Designing a minibinder for a YdhG-like protein

The target is a YdhG-like domain-containing protein from Chloroflexota.

Target sequence: MAEPKTKPTDQPVAEFIDSFSDVQKRQEYWTIYRIMQEVSGAPGQMWGTSIVGFGKYAQTGSDGKTNDWPLIGFSPRKQALTLYLFVQDLPEASSLLANLGKHSVSKGCLYIKRFGDVDLPTLTDLIKVAYQNAVKNHLS

Starting minibinder: SSSESMRELRELLRSKKRDLRRLKRRLRIVKARLREGPDPALIAEARRLKRQIGRVQVQIEMVQDMLEEYEEEEEGEEEDDEDEEERRR

Folding the sequences together gives this model.
């Protein structure tokens, strides 16, 4: 059986999030963690060194190799918090994005600099819509 | 190891970029056929292809972010090969 090129690691997510010295940022990362855990019903797992993913699906690429992918996730990055959501072409997401507050979208990822700039209930609904779409498209 | 993980991620990135090109080519073909007349099956196929393209783009972003993290870690952990002046202090 071919081993996936992407897969969860064994590093505890708490070890990763609690390594950040900025208290406000740690609180924001735990807030997004709890939102995504509640939405997905799955605990977060590390993917690579900085991506926290929720849920998992397997996909066999055109090269015949199977890789695991998270259904949704986030990564603390230097310039912004990256949310790996599949919302750009999702009609249910357009009004939610319009009401979200300060953010940017590029190539399907959502970027947020500070949680004070966004409406958390709207963000939660957006994550729910993104997760439901991911389940529909990747899990039968 | 980090070096092997980076090589595997680079291979995956190349594979996903090839997938993206193939999907875009297929979409162009479906769109060309739709200009000759509407067809419910081709309309559904075009929608399916657009969703697949979007998902592959996010996968490419995830792999690029994973690669960027490894490259930043290696740069921060490795001593600078061009720091001869520092060693001569």
């Amino acid at each position: 059986m071919a081993e996936p090129k992407t897969k969860p690691t064994d590093q505890p997510v708490a070890e990763f999030i609690d390594s950040f010295s900025d208290v406000q940022k740690r609180q924001e990362y735990w807030t997004i963690y709890r939102i995504m855990q509640e939405v997905s019903g799955a605990p977060g797992q590390m993917w690579g060194t900085s991506i926290v993913g929720f849920g998992k699906y397997a996909q066999t690429g055109s090269d015949g190799k199977t890789n695991d992918w998270p259904l949704i996730g986030f990564s603390p990055r230097k310039q912004a918090l990256t949310l790996y959501l599949f919302v750009q072409d999702l009609p249910e997401a357009s009004s939610l994005l319009a009401n979200l507050g300060k953010h940017s979208v590029s190539k399907g990822c959502l970027y947020i600099k500070r949680f004070g700039d966004v409406d958390l209930p709207t963000l939660t609904d957006l994550i729910k819509v993104a997760y439901q779409n991911a389940v529909k498209n990747h899990l039968s | 190891s980090s070096s092997e993980s980076m090589r595997e991620l680079r291979e995956l990135l190349r594979s996903k970029k090839r997938d993206l090109r193939r999907l875009k080519r297929r979409l162009r073909i479906v769109k060309a056929r739709l200009r000759e007349g509407p067809d419910p099956a081709l309309i559904a196929e075009a929608r399916r292809l657009k969703r697949q393209i979007g998902r592959v783009q996010v996968q490419i972003e995830m792999v690029q972010d994973m690669l960027e993290e490894y490259e930043e870690e290696e740069e921060g952990e490795e001593e600078d090969d061009e720091d001869e002046e520092e060693r001569r202090r």

All structures and binding outcomes here are computed predictions, not measurements.

1. Q: What do V to Y at position 63 and E to N at position 69, both in binder helix 2, do to the interaction? A: They are predicted to loosen it greatly, so the starting design remains the incumbent, or best so far. Y63 keeps valine's contact with target W69 and adds T6. N69 hydrogen-bonds to target T49 and S50 but loses the salt bridge to R77. The pose shifts, perhaps to accommodate the ring, though either substitution could be responsible.

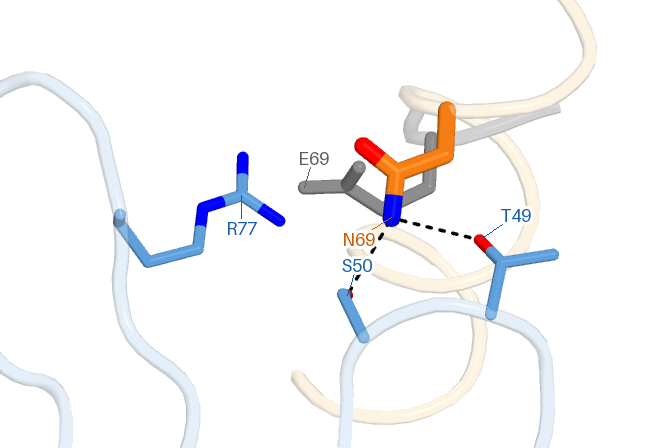
E to N at position 69 near target T49, S50 and R77, with the old side chain gray, the new one orange and target residues blue. In every panel, a dashed line is a polar contact in that particular model; some don't hold up in repeat predictions, and the text doesn't count them.

2. Q: Does Q to M at binder position 59 at least equal the incumbent? A: Yes, it roughly matches it in prediction, but is not kept. In helix 2, methionine trades hydrogen bonds to target Y57 and Q59 for packing against them, and still touches W69. Nonpolar contact apparently serves about as well here.

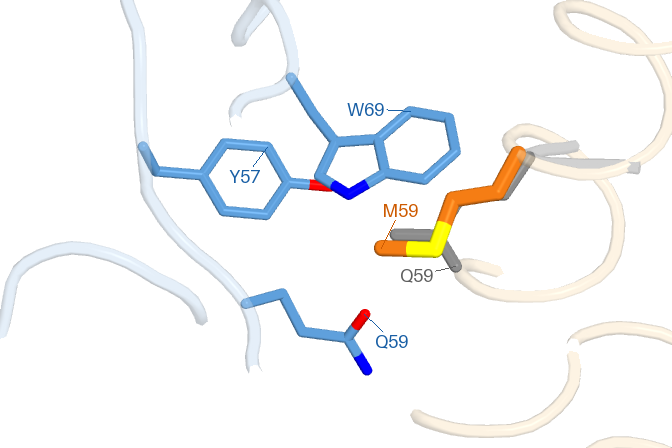
Q to M at position 59, with target Y57, Q59 and W69.

3. Q: Does K to G at position 16 enhance binding? A: No, predicted binding is essentially unaltered, and the incumbent stays. Removing this helix 1 side chain gives up a hydrogen bond to target Q59 and contact with W69. Binder M62 now touches W69, which may compensate.

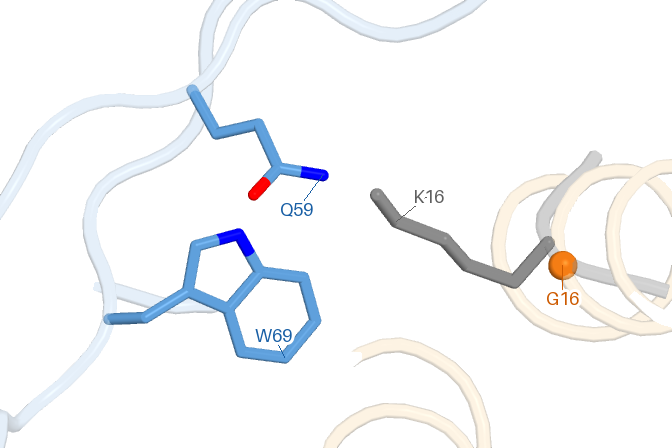
K to G at position 16, with target Q59 and W69.

4. Q: What is the expected effect of L to Y at position 12? A: It is expected to diminish binding and is dropped. Leucine in helix 1 rests against target K5, N67 and W69, while tyrosine loses K5. The larger, rigid ring may fit this spot less well.

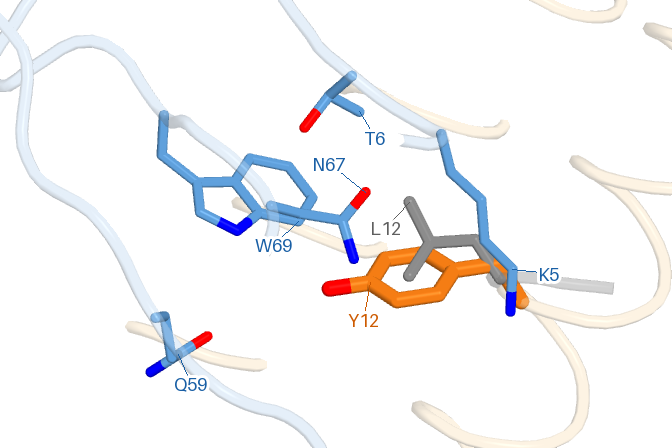
L to Y at position 12, with target K5, T6, Q59, N67 and W69.

5. Q: Would E to H at position 8 with R to D at position 55 be preferred over the incumbent? A: Yes, the pair is predicted to bind better and becomes the incumbent. In helix 1, position 8 goes from grazing target K5 to grazing E3 and P4. In helix 2, R55 lay against target F86, whereas D55 hydrogen-bonds to H138, a natural partner for a carboxylate. Binder E11 also gains a salt bridge to target K65. Neither substitution can take sole credit.

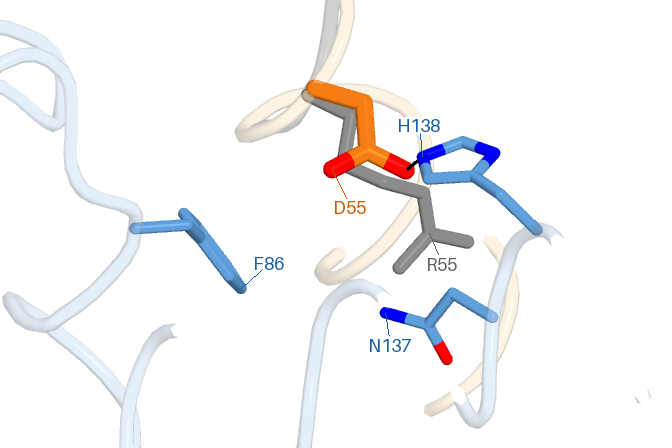
R to D at position 55, with target F86, N137 and H138.

6. Q: What do E to P at position 4 and E to P at position 69 do to the interaction? A: Nothing notable is predicted, and the incumbent stands. Position 4, in helix 1, makes no lasting target contact either way. P69 still touches target T49 but gives up the hydrogen bonds to T49 and S50 and the salt bridge to R77, so those bonds seem dispensable.

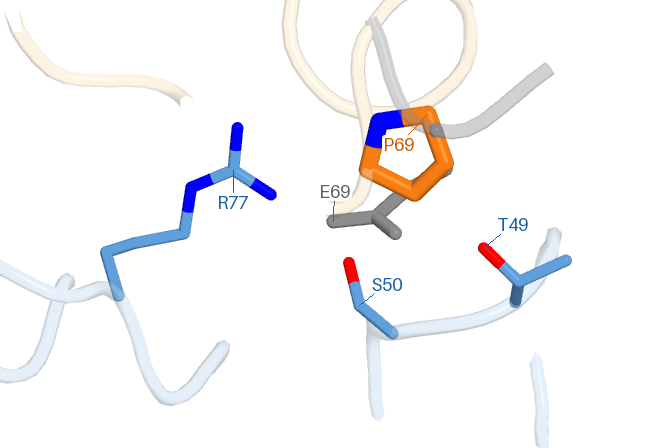
E to P at position 69, with target T49, S50 and R77.

7. Q: Does a variant with L to R at position 9 and K to Q at position 50 keep up with the incumbent? A: Yes, it is modelled as about equal, without replacing it. Position 9, in helix 1, skims target G48 instead of T6, and position 50, in helix 2, only brushes F86 before and after. Such marginal contacts probably matter little.

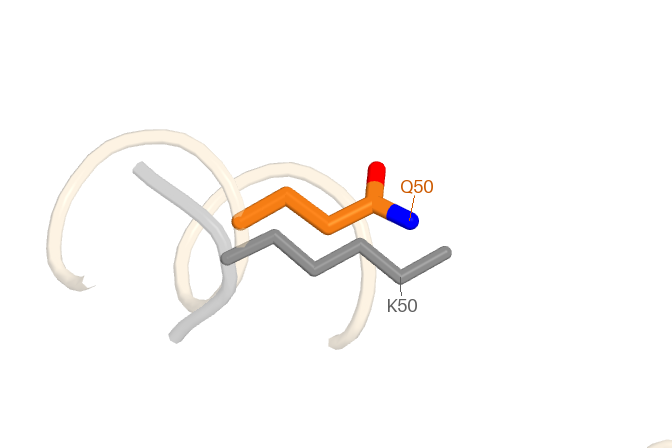
K to Q at position 50, with no target residue near enough to draw.

8. Q: Do E to A at position 68 and E to D at position 72 enhance binding? A: No, computed binding stays about level, and neither is kept. In helix 2, A68 forfeits a salt bridge to target R77, and D72 loses a faint contact with K78. Binder D65 and E69 also pair with R77, which may make E68 redundant.

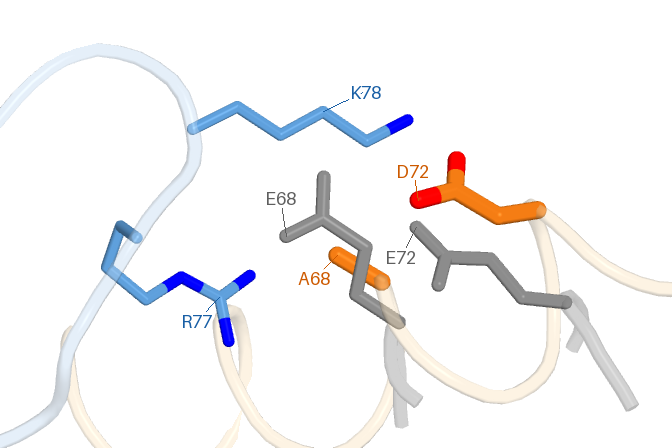
E to A at position 68 and E to D at position 72, with target R77 and K78.

9. Q: What should we expect from H to K at position 8 and E to D at position 73? A: No real effect on predicted binding, so the incumbent stays. K8 settles against target K5, where histidine had only skimmed E3 and P4, with no evident benefit. Position 73, in helix 2, has no steady partner with either acid.

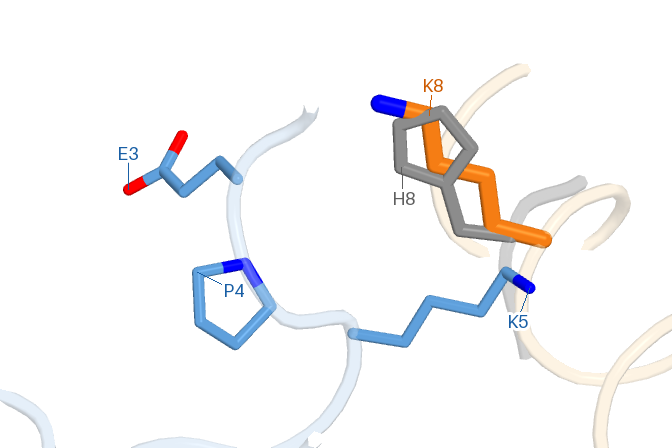
H to K at position 8, with target E3, P4 and K5.

10. Q: Would R to Q at position 89 be preferred over the incumbent? A: No, neither design is predicted to bind better. This last residue of the binder's tail makes no consistent target contact in either form, which probably explains why its charge hardly matters.

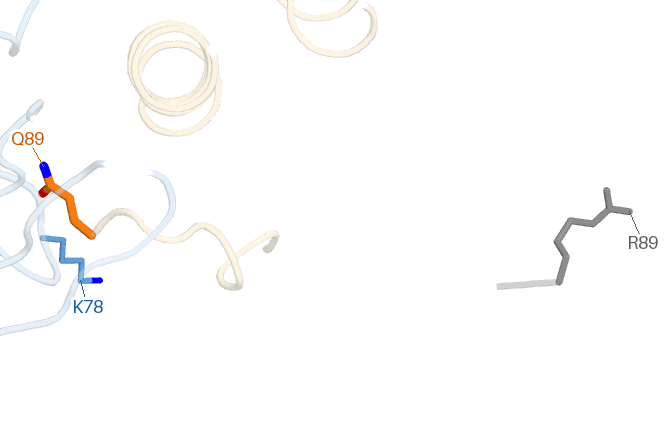
R to Q at position 89, with target K78 and the old binder overlaid on the new pose.

11. Q: What does E to D at position 68 do to the interaction? A: The modelled interaction holds, and so does the incumbent. Aspartate is one carbon shorter but still forms the salt bridge to target R77, a long, flexible partner.

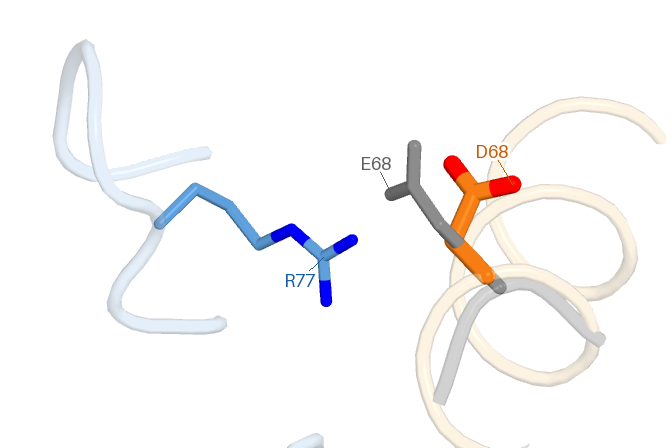
E to D at position 68, with target R77.

12. Q: Is V to R at position 63 at least as good as the incumbent? A: No, it is predicted to fall far short and is discarded. Arginine still lies against target W69, but binder E11 and D19 lose their bonds to target K65 and S62. Both variants with a large residue here fare badly, suggesting that bulk beside W69 disturbs the seating of helix 1.

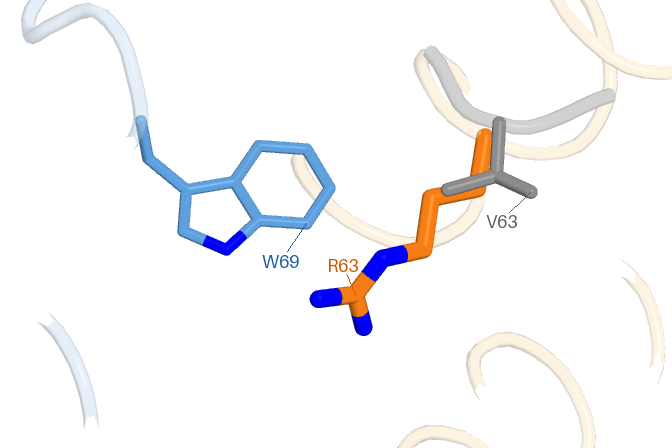
V to R at position 63, with target W69.

13. Q: Do M to K at position 62 and D to Q at position 65 enhance binding? A: No, they reduce predicted binding and are not kept. In helix 2, K62 retains methionine's contacts with target I51, W69, P70 and Y84 and hydrogen-bonds to the P70 backbone, but brings charge into a largely nonpolar patch. Q65 swaps the R77 salt bridge and Y84 hydrogen bond for hydrogen bonds to target S50 and R77. Either change could explain the decline.

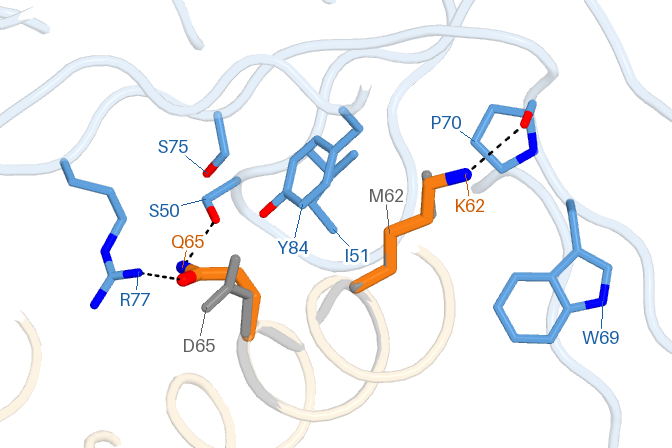
M to K at position 62 and D to Q at position 65, with target S50, I51, W69, P70, S75, R77 and Y84.

14. Q: What is the expected effect of E to S at position 11? A: Essentially none is expected, and the incumbent remains. Serine in helix 1 scarcely reaches target K65, so that salt bridge disappears. It may contribute little, or a new hydrogen bond from binder H8 to target N67 may offset it.

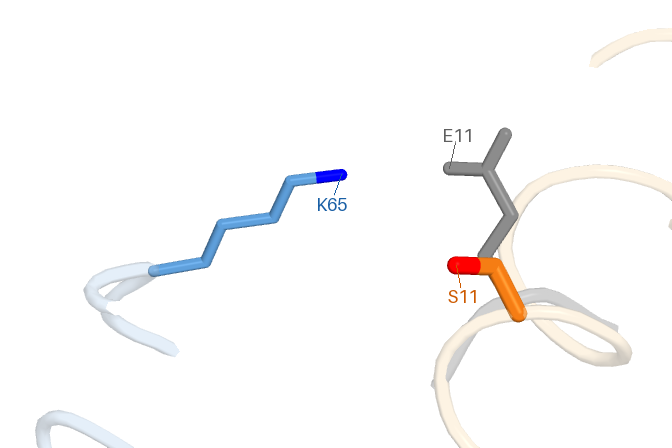
E to S at position 11, with target K65.

15. Q: Would E to D at position 69 be preferred over the incumbent? A: Yes, it is predicted to bind better and takes over. Aspartate keeps the hydrogen bond to target S50 and the salt bridge to R77 but releases T49. Binder Y70 now rests on T49, and binder E72 pairs with target K78. Since the proline variant managed without polar bonds here, the gain may come from how neighboring residues settle.

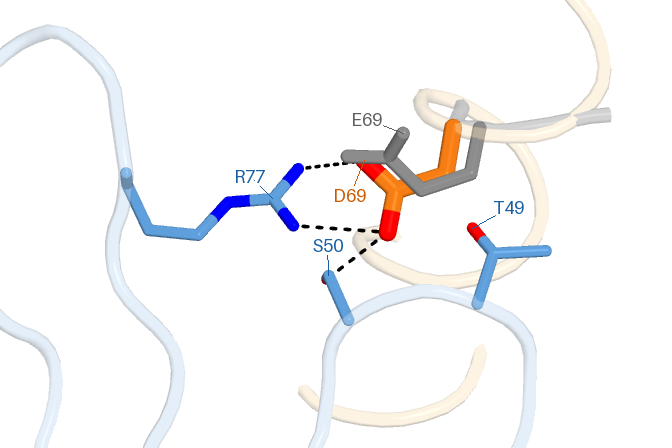
E to D at position 69, with target T49, S50 and R77.

16. Q: What do H to S at position 8 and K to R at position 50 do to the interaction? A: Nothing notable in the prediction, so the incumbent stays. Serine touches target K5, as histidine does in the current incumbent, and R50 merely grazes F86. Both positions appear tolerant.

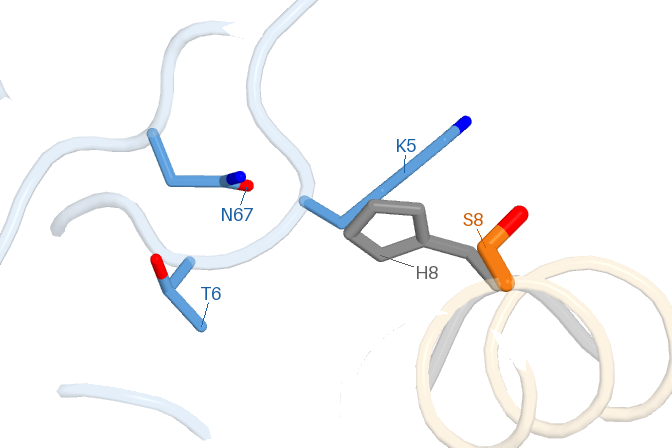
H to S at position 8, with target K5, T6 and N67.

The best design overall comes from trial 15 and carries E to H at position 8, R to D at position 55 and E to D at position 69. It is predicted to bind better than the start, with a confidently modelled interface.

Final sequence: SSSESMRHLRELLRSKKRDLRRLKRRLRIVKARLREGPDPALIAEARRLKRQIGDVQVQIEMVQDMLEDYEEEEEGEEEDDEDEEERRR

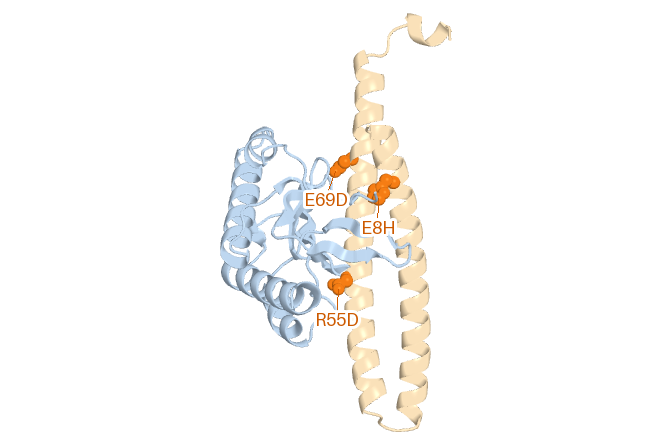
The final complex, with the target pale blue, the binder pale orange and side chains that differ from the start as orange spheres.

So what does this target want? The predictions favor nonpolar side chains of modest size around target W69: leucine at binder position 12 and a compact valine at 63. Binder M62 and M66 extend that packing to target I51, with M62 also covering P70 and Y84, and M66 reaching W47. Binder position 59 accepts glutamine or methionine.

Around this core, the predictions favor short acids: binder D65 and D69 facing target R77, and D55 facing target H138. Only D69 has the support of a single substitution. Binder positions 8, 11, 16, 50 and 68 look forgiving, even where a change removes a salt bridge or hydrogen bond.

The predictions argue against large residues at binder position 63, tyrosine at 12, and lysine at 62 combined with glutamine at 65.